# A nanobody against a Deinococcus response regulator

The nanobody covers a patch of a Deinococcus response regulator made of one helix, the loop leading into it, and a neighbouring loop that runs into another helix. The patch is largely nonpolar, with charged residues around its edge. Nothing here is measured in a lab: both the structures and the effects of mutations are computed.

Target sequence: MTMYTGTLDAPLRHTPPILLVEDGGAMRTLQRFLLQREGWPLLECRDLADARAVLATTTPALVILDVKLPSGSGLELLPLIDRSRTRVLVMSGAAAEADLAPGVADAFLAKPFELSTFTALIEQLTN

Starting nanobody: QVQLQESGGGLVQAGGSLRLSCAASGNPYSLNFMGWYRQAPGKEREFVAAISRSGDTEYADSVKGRFTISRDNAKNTVYLQMNSLKPEDTAVYYCASPFFDYWGQGTQVTVSS

This is the structural model for those sequences.
């Protein structure tokens, strides 16, 4: 877990972490900033192997996963997630959205998206 | 495919100003959201500012009020106006397209006391 501090950082929450599964450096760095500014404990994974290892030992409050990863589809992680305890946000391009079955995730966010939509959705999924 | 090229970096005294430019080419959807990031020696690359195609902006707390991001969609160019510069702003500044993880080569900004 990495905490980024600034002049107005929110206090760290004492909740299960958000697991972020994203390989893109620019997007991951932006998401880290947004989530940590709101005080979320954060675990970051760049590939499926790391994500599987984290899910084997941790029950996150929310998993944010990108469908397209260099190592395969982020959807492969879904069987490892206890949906009674963990919410799932899937991020992907519009074409991948068309292939998703209903109920696969708690929310879907198509790229491109507005940052305000991302942050509002996180709030919704974590309350 | 997108190509990003930063310019405008240099050496400036504390309290001074610089304007960075990021010229971009490519698919309009890959340029829908553009950002500036920076990396100081020995540190992780960090978020500085971002702007959507519609003009919505976000800033890191450490630069809010001092830096302004803007864009000219007709020129496919994103700008970072940096005012009231401090030595801690010294870094290589990168332009990036977060949705597709395209990066420029970087431009050095050095702020002397």
């Amino acid at each position: 877990m990495t905490m980024y501090t600034g002049t107005l950082d929110a206090p760290l929450r004492h909740t299960p972490p958000i697991l972020l599964v994203e390989d893109g450096g620019a997007m991951r760095t932006l998401q880290r900033f947004l989530l940590q500014r709101e005080g979320w404990p954060l675990l970051e994974c760049r590939d499926l192997a790391d994500a599987r290892a984290v899910l084997a030992t941790t029950t996150p409050a929310l998993v944010i996963l990108d469908v397209k990863l260099p190592s395969g589809s982020g959807l492969e992680l879904l069987p490892l997630i206890d949906r009674s305890r963990t919410r799932v946000l899937v991020m992907s391009g519009a074409a991948a959205e068309a292939d998703l079955a209903p109920g696969v995730a708690d929310a879907f966010l198509a790229k491109p998206f507005e940052l305000s939509t991302f942050t509002a959705l996180i709030e919704q999924l974590t309350n | 495919q997108v190509q990003l090229q930063e310019s405008g970096g240099g050496l400036v005294q504390a309290g001074g100003s610089l304007r960075l430019s990021c010229a971009a080419s490519g698919n309009p959807y890959s340029l829908n959201f553009m950002g500036w990031y920076r990396q100081a020696p020995g540190k992780e690359r960090e978020f500085v500012a971002a702007i959507s195609r519609s003009g919505d902006t976000e800033y890191a707390d450490s630069v809010k009020g001092r830096f302004t991001i803007s864009r000219d969609n007709a020129k496919n160019t994103v700008y970072l106006q940096m005012n009231s510069l401090k030595p801690e702003d010294t870094a290589v500044y990168y332009c990036a397209s977060p949705f597709f993880d395209y990066w420029g080569q970087g431009t050095q900004v050095t702020v002397s006391s």

Numbering is sequential along each chain and follows no antibody scheme. Each variant is made from the best design so far, the incumbent, and its mutations are carried forward only if it outperforms that design.

## CDR3 and the flanking loops

What does E58Y+P98Y do? The binder's E58, in CDR2, forms a salt bridge with target R37 and lies against L34 and L115, while P98 in CDR3 rests on target A26 and M27. The variant underperforms badly in silico and cannot be placed reliably on the target. A lost charge pair or crowding at 98 could be responsible.

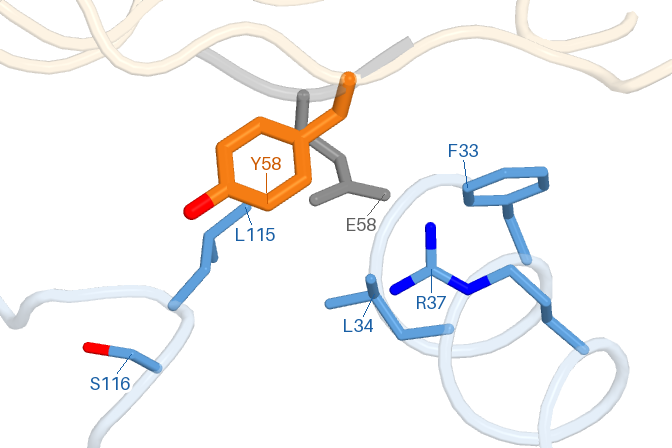
E58Y is shown near target L34, R37 and L115, with the old side chain gray, the new one orange and target residues blue. In every panel, a dashed line is a polar contact in that particular model; the text follows the consensus of the predictions, so the two can differ.

How does F99V fare? The CDR3 residue F99 lies across target M27, K111, P112 and F113. Predicted binding is about the same, so the incumbent stays. Valine only grazes M27 and K111, but binder D56 gains a hydrogen bond to target S116, which may offset the loss.

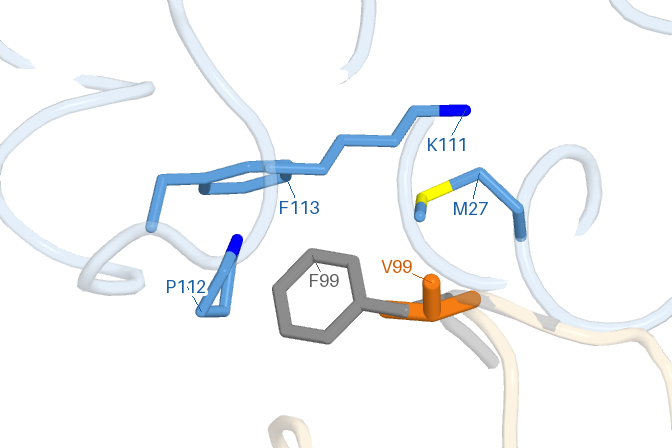
F99V is shown with target M27, K111, P112 and F113.

What about N32I+F99L? N32 in CDR1 touches target P112, as does the ring of F99. This pair is predicted to bind far worse, and no dependable pose emerges. Since position 99 tolerates valine, suspicion falls on the nonpolar isoleucine at 32, though neither mutation is tested alone.

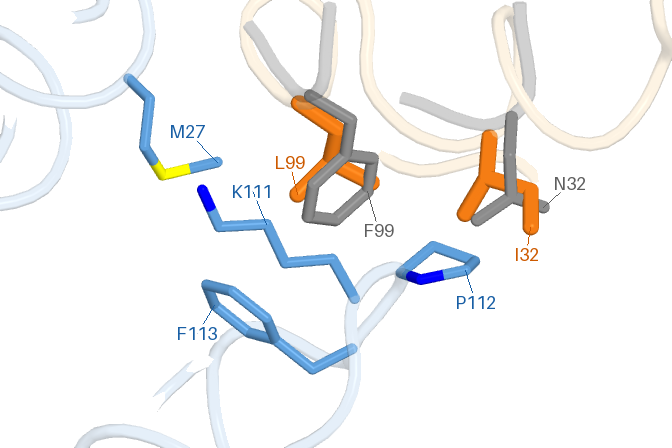
N32I+F99L is shown beside target M27, K111, P112 and F113.

What happens with P98A, which removes the proline ring that meets target A26 and M27? The variant underperforms the incumbent in silico. Alanine touches the same residues, but probably offers them less nonpolar surface.

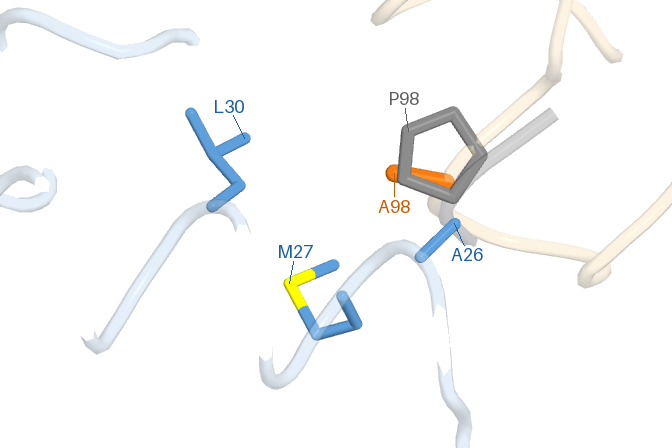
P98A is shown with target A26, M27 and L30.

Does F99Y change anything? It adds a hydroxyl to the ring lying on target M27, K111, P112 and F113. The variant is about level with the incumbent in silico and is set aside. Tyrosine keeps K111 and P112 but lets go of M27 and F113, suggesting some latitude in how this site is filled.

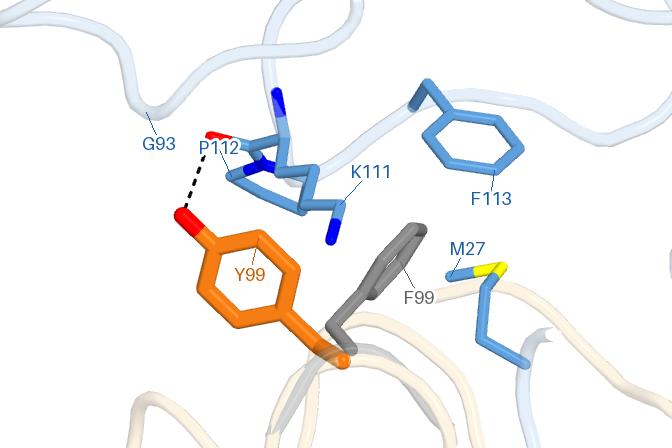
F99Y is shown among target M27, G93, K111, P112 and F113.

What comes of D56Y+P98W? D56 in CDR2 sits near the similarly negative target E114, and P98 contacts target A26 and M27. Predicted binding is much worse, with no trustworthy pose. As with E58Y+P98Y, a large aromatic at 98 may crowd the helix, but a second mutation clouds both cases.

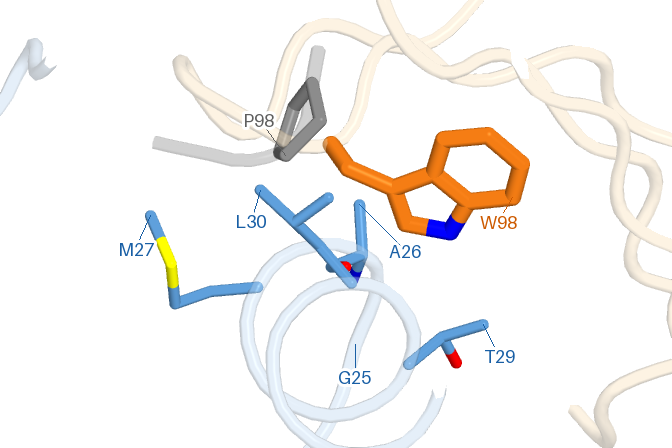
P98W is shown against target G25, A26, M27, T29 and L30.

What does D101N do? D101 in CDR3 touches target G24 and hydrogen-bonds to the backbone of G25 and A26. The variant underperforms by a wide margin in silico. Asparagine makes the same contacts, so these do not explain the drop. Charge may: the first turn of a helix exposes backbone NH groups that generally favor a carboxylate over a neutral amide.

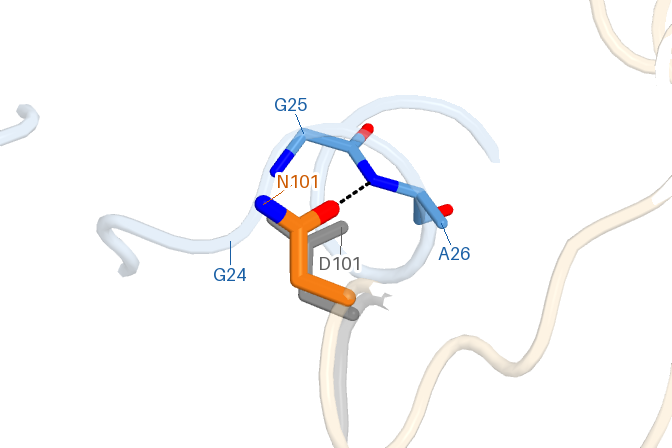
D101N is shown with target G24, G25 and A26.

How does N32D+D56E fare? Binder N32 rests on target P112, and binder D56 lies near target E114. The variant is predicted to bind better and becomes the incumbent. D32 still meets P112, while E56, though still near E114, now hydrogen-bonds to the backbone of target L115 and S116 and to the S116 side chain. Binder W103 also picks up target G25. Glutamate's longer reach to the start of this helix is a plausible cause, but D32 may contribute.

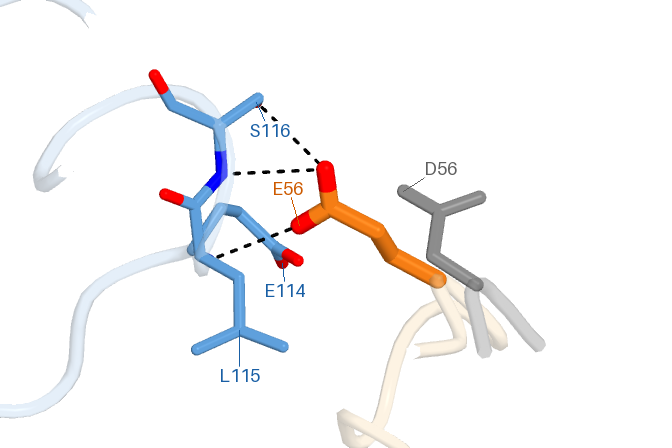
D56E is shown with target E114, L115 and S116.

What about P98I, which puts a branched side chain where proline meets target A26 and M27? It outperforms the incumbent in silico and is carried forward with N32D+D56E. Isoleucine keeps those contacts and extends to target L30, although binder W103 loses target G25. It probably fills this nonpolar space better than proline or alanine, without aromatic bulk.

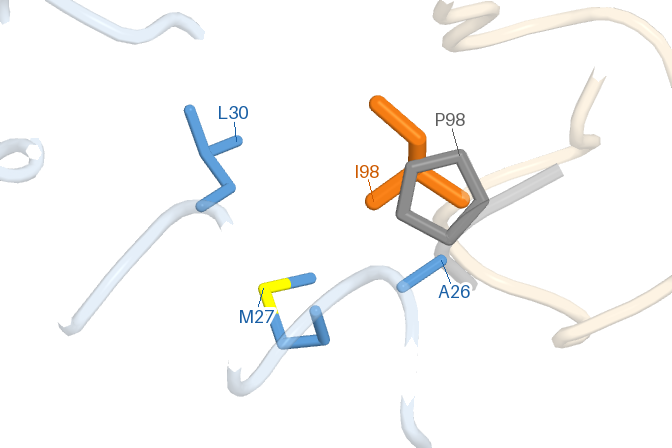
P98I is shown against target A26, M27 and L30.

## Along the target's helices

Does Y59A matter? Y59 in CDR2 only brushes target F33 and R37. Predicted binding hardly moves, and tyrosine stays. Alanine is just as marginal to both residues, suggesting that this side chain adds little to the interface.

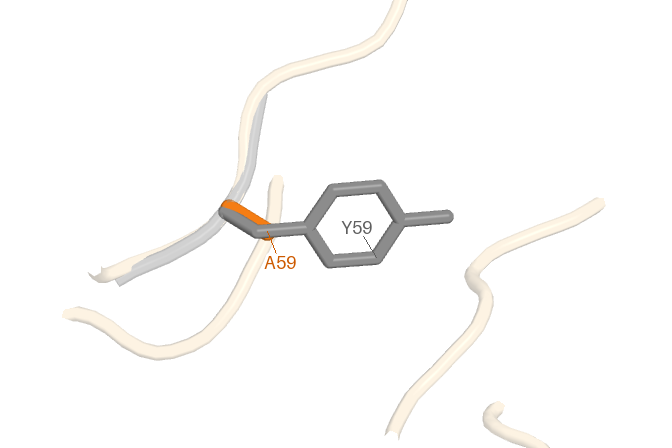
Y59A is shown with no target residue close enough to draw.

What happens with D101L? It replaces the aspartate that touches target G24 and bonds to the G25 and A26 backbone. The variant is predicted to bind far worse, and its placement is uncertain. Leucine's side chain cannot accept hydrogen bonds and, like asparagine's, has no charge, so both results point to a need for the carboxylate.

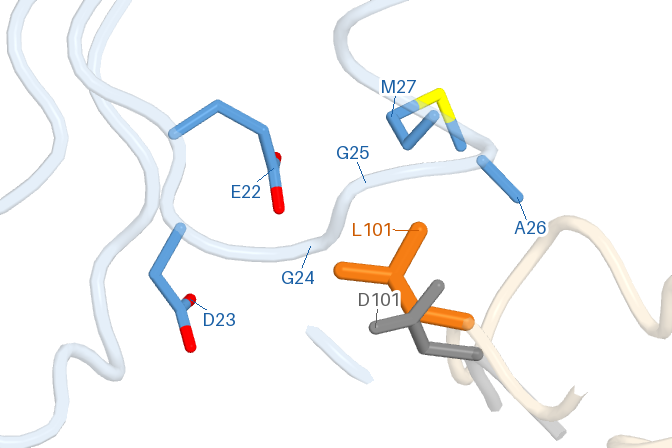
D101L, laid onto the earlier design's pose, is shown with target residues E22 through M27.

How does E56L+F99L compare? Binder E56 lies near target E114 and bonds to L115 and S116, while F99 covers target M27, K111, P112 and F113. The pair underperforms heavily in silico. L56 rests against E114, and L99 retains only K111 and P112. Losing glutamate's hydrogen bonds may outweigh any relief of repulsion, but F99L appears in both this and an earlier poor variant and may share the blame.

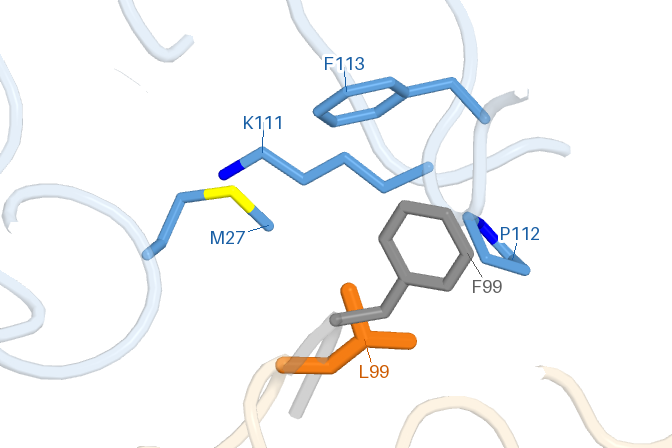
F99L is shown with target M27, K111, P112 and F113.

What does F33I+S54A do? The binder's F33, in CDR1, contacts target L30 and L115, and S54 in CDR2 hydrogen-bonds to target E114. The variant roughly ties with the incumbent in silico, and neither mutation is kept. I33 holds L115 and trades L30 for target F113, while A54 scarcely reaches E114. Both changes could be neutral, or one could mask the other.

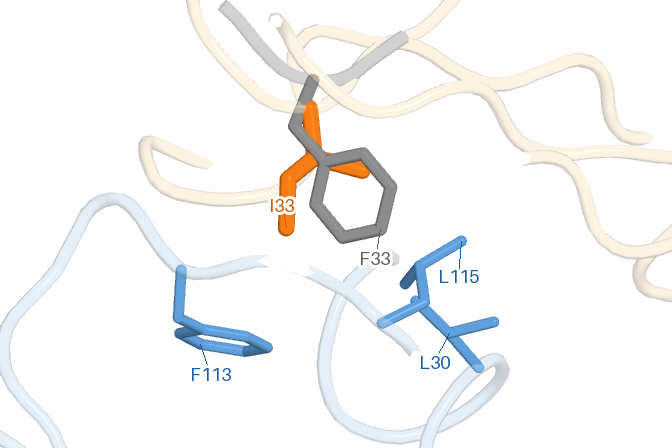
F33I is shown with target L30, F113 and L115.

## CDR2, CDR1 and the surface around target E114 and L115

What comes of shortening two acids with E56D+E58D? Binder E56 sits by target E114 and bonds to L115 and S116, while E58 pairs with target R37 and lies along target F33, L34 and L115. The variant is predicted to bind worse. D56 remains near E114, and D58 keeps the salt bridge but loses the nonpolar contacts. With the charges unchanged, length appears to matter at one or both positions.

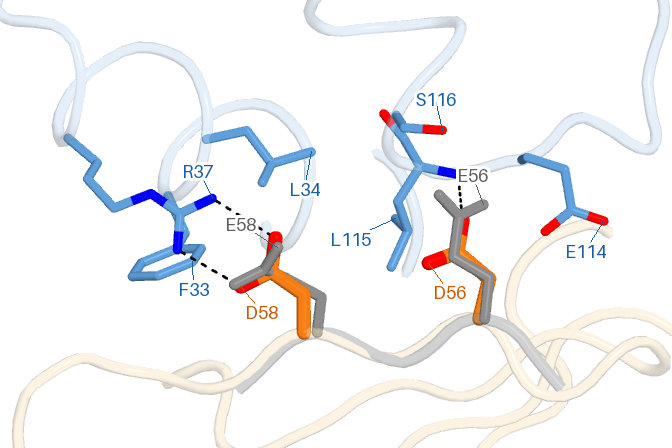
E56D+E58D is shown with target F33, L34, R37, E114, L115 and S116.

What about T57Y, at a CDR2 threonine that just skims target L115? Predicted binding is essentially unchanged, and the incumbent stands. Tyrosine also only skims L115, so its ring seems to find no extra surface to cover.

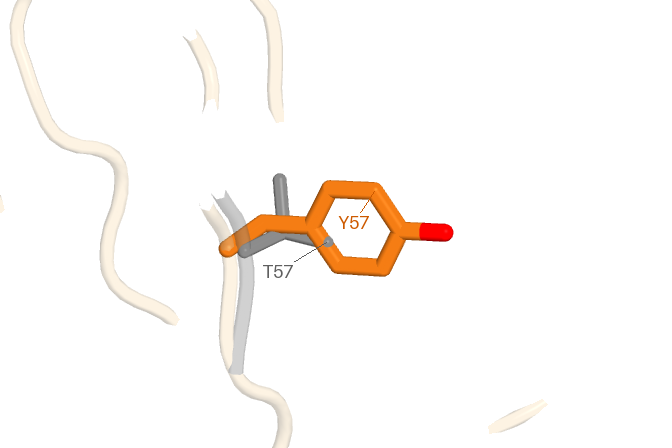
T57Y is shown without target residues, as none is near enough to draw.

How does S54D fare, replacing a serine that hydrogen-bonds to target E114? It underperforms sharply in silico. The bond gives way to a negative charge close to E114. Because alanine is tolerated here, at least alongside F33I, repulsion is a likelier cause than the missing bond.

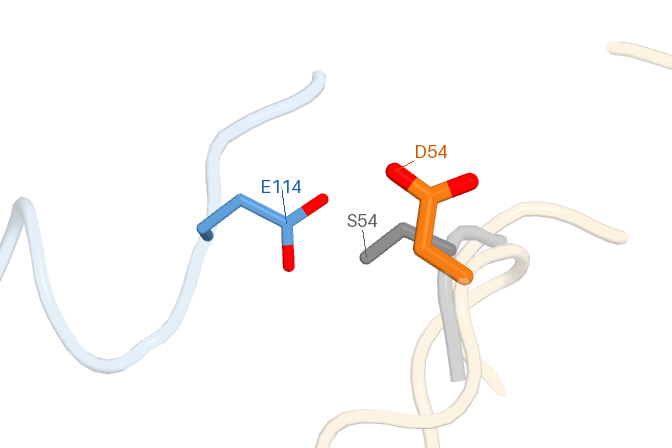
S54D is shown beside target E114.

And S52E, at another CDR2 serine that hydrogen-bonds to target E114? The variant is predicted to bind about as well as the incumbent and is not adopted. E52 brings a like charge near E114 but also lies against it, and binder E56 is no longer close to that residue. The added contact and this shift may balance the new repulsion.

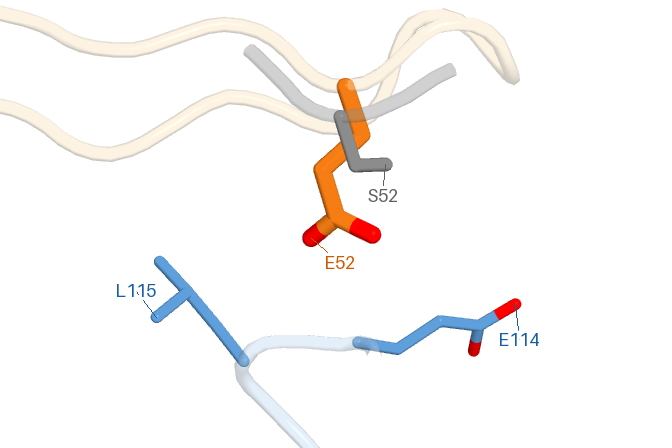
S52E is shown with target E114 and L115.

What does F33L do, where the binder's ring touches target L30 and L115? It outperforms the incumbent in silico and takes its place. Leucine keeps L115 and loses L30, so the contacts do not explain the gain. Its shape may simply sit more comfortably than the ring, a benefit not seen with isoleucine when paired with S54A.

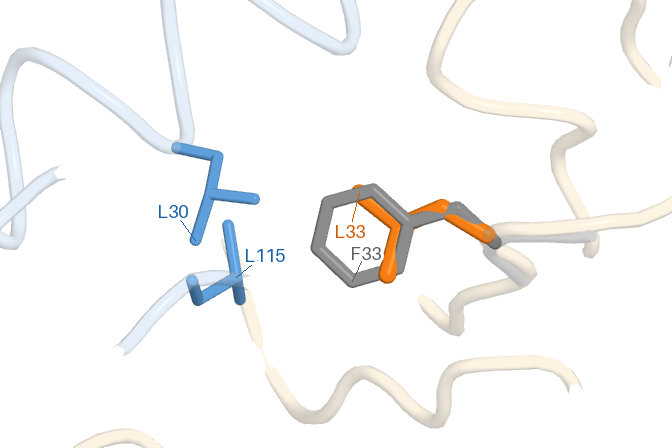
F33L is shown with target L30 and L115.

## The whole interface

The best design overall carries N32D+F33L+D56E+P98I. It is predicted to bind far better than the starting nanobody, and its interface is modelled with confidence.

Final nanobody: QVQLQESGGGLVQAGGSLRLSCAASGNPYSLDLMGWYRQAPGKEREFVAAISRSGETEYADSVKGRFTISRDNAKNTVYLQMNSLKPEDTAVYYCASIFFDYWGQGTQVTVSS

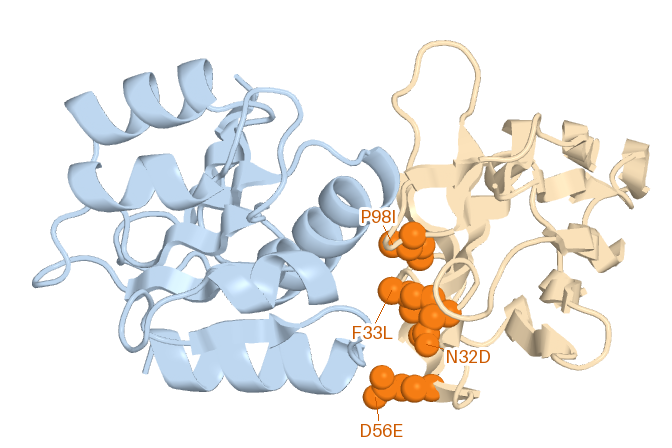
The final complex is shown with the target pale blue, the binder pale orange and the side chains that differ from the start as orange spheres.

What does this target want from a binder? The predictions favor an acidic side chain at the start of each contacted helix: aspartate at binder 101 for the backbone of target G25 and A26, and glutamate at 56 for target L115 and S116, though the gain with E56 is seen only together with D32. They also favor keeping glutamate at 58, which pairs with target R37 while covering nearby nonpolar residues.

For the nonpolar centre, they favor medium-sized aliphatic side chains: isoleucine at binder 98 against target A26, M27 and L30, and leucine at 33 against target L115. Binder F99 covers the loop around target P112, but valine or tyrosine does about as well, and positions 57 and 59 tolerate the mutations tried. The framework residues Y37, F47 and W103 also contact the target but are untested.

The predictions argue against removing the charge at binder 101, placing aspartate at 54 beside target E114, or shrinking 98 to alanine. On the weaker evidence of paired mutations, they also disfavor large aromatics at 98, leucine at 99 combined with a nonpolar residue at 32 or 56, and shortening both acids at 56 and 58.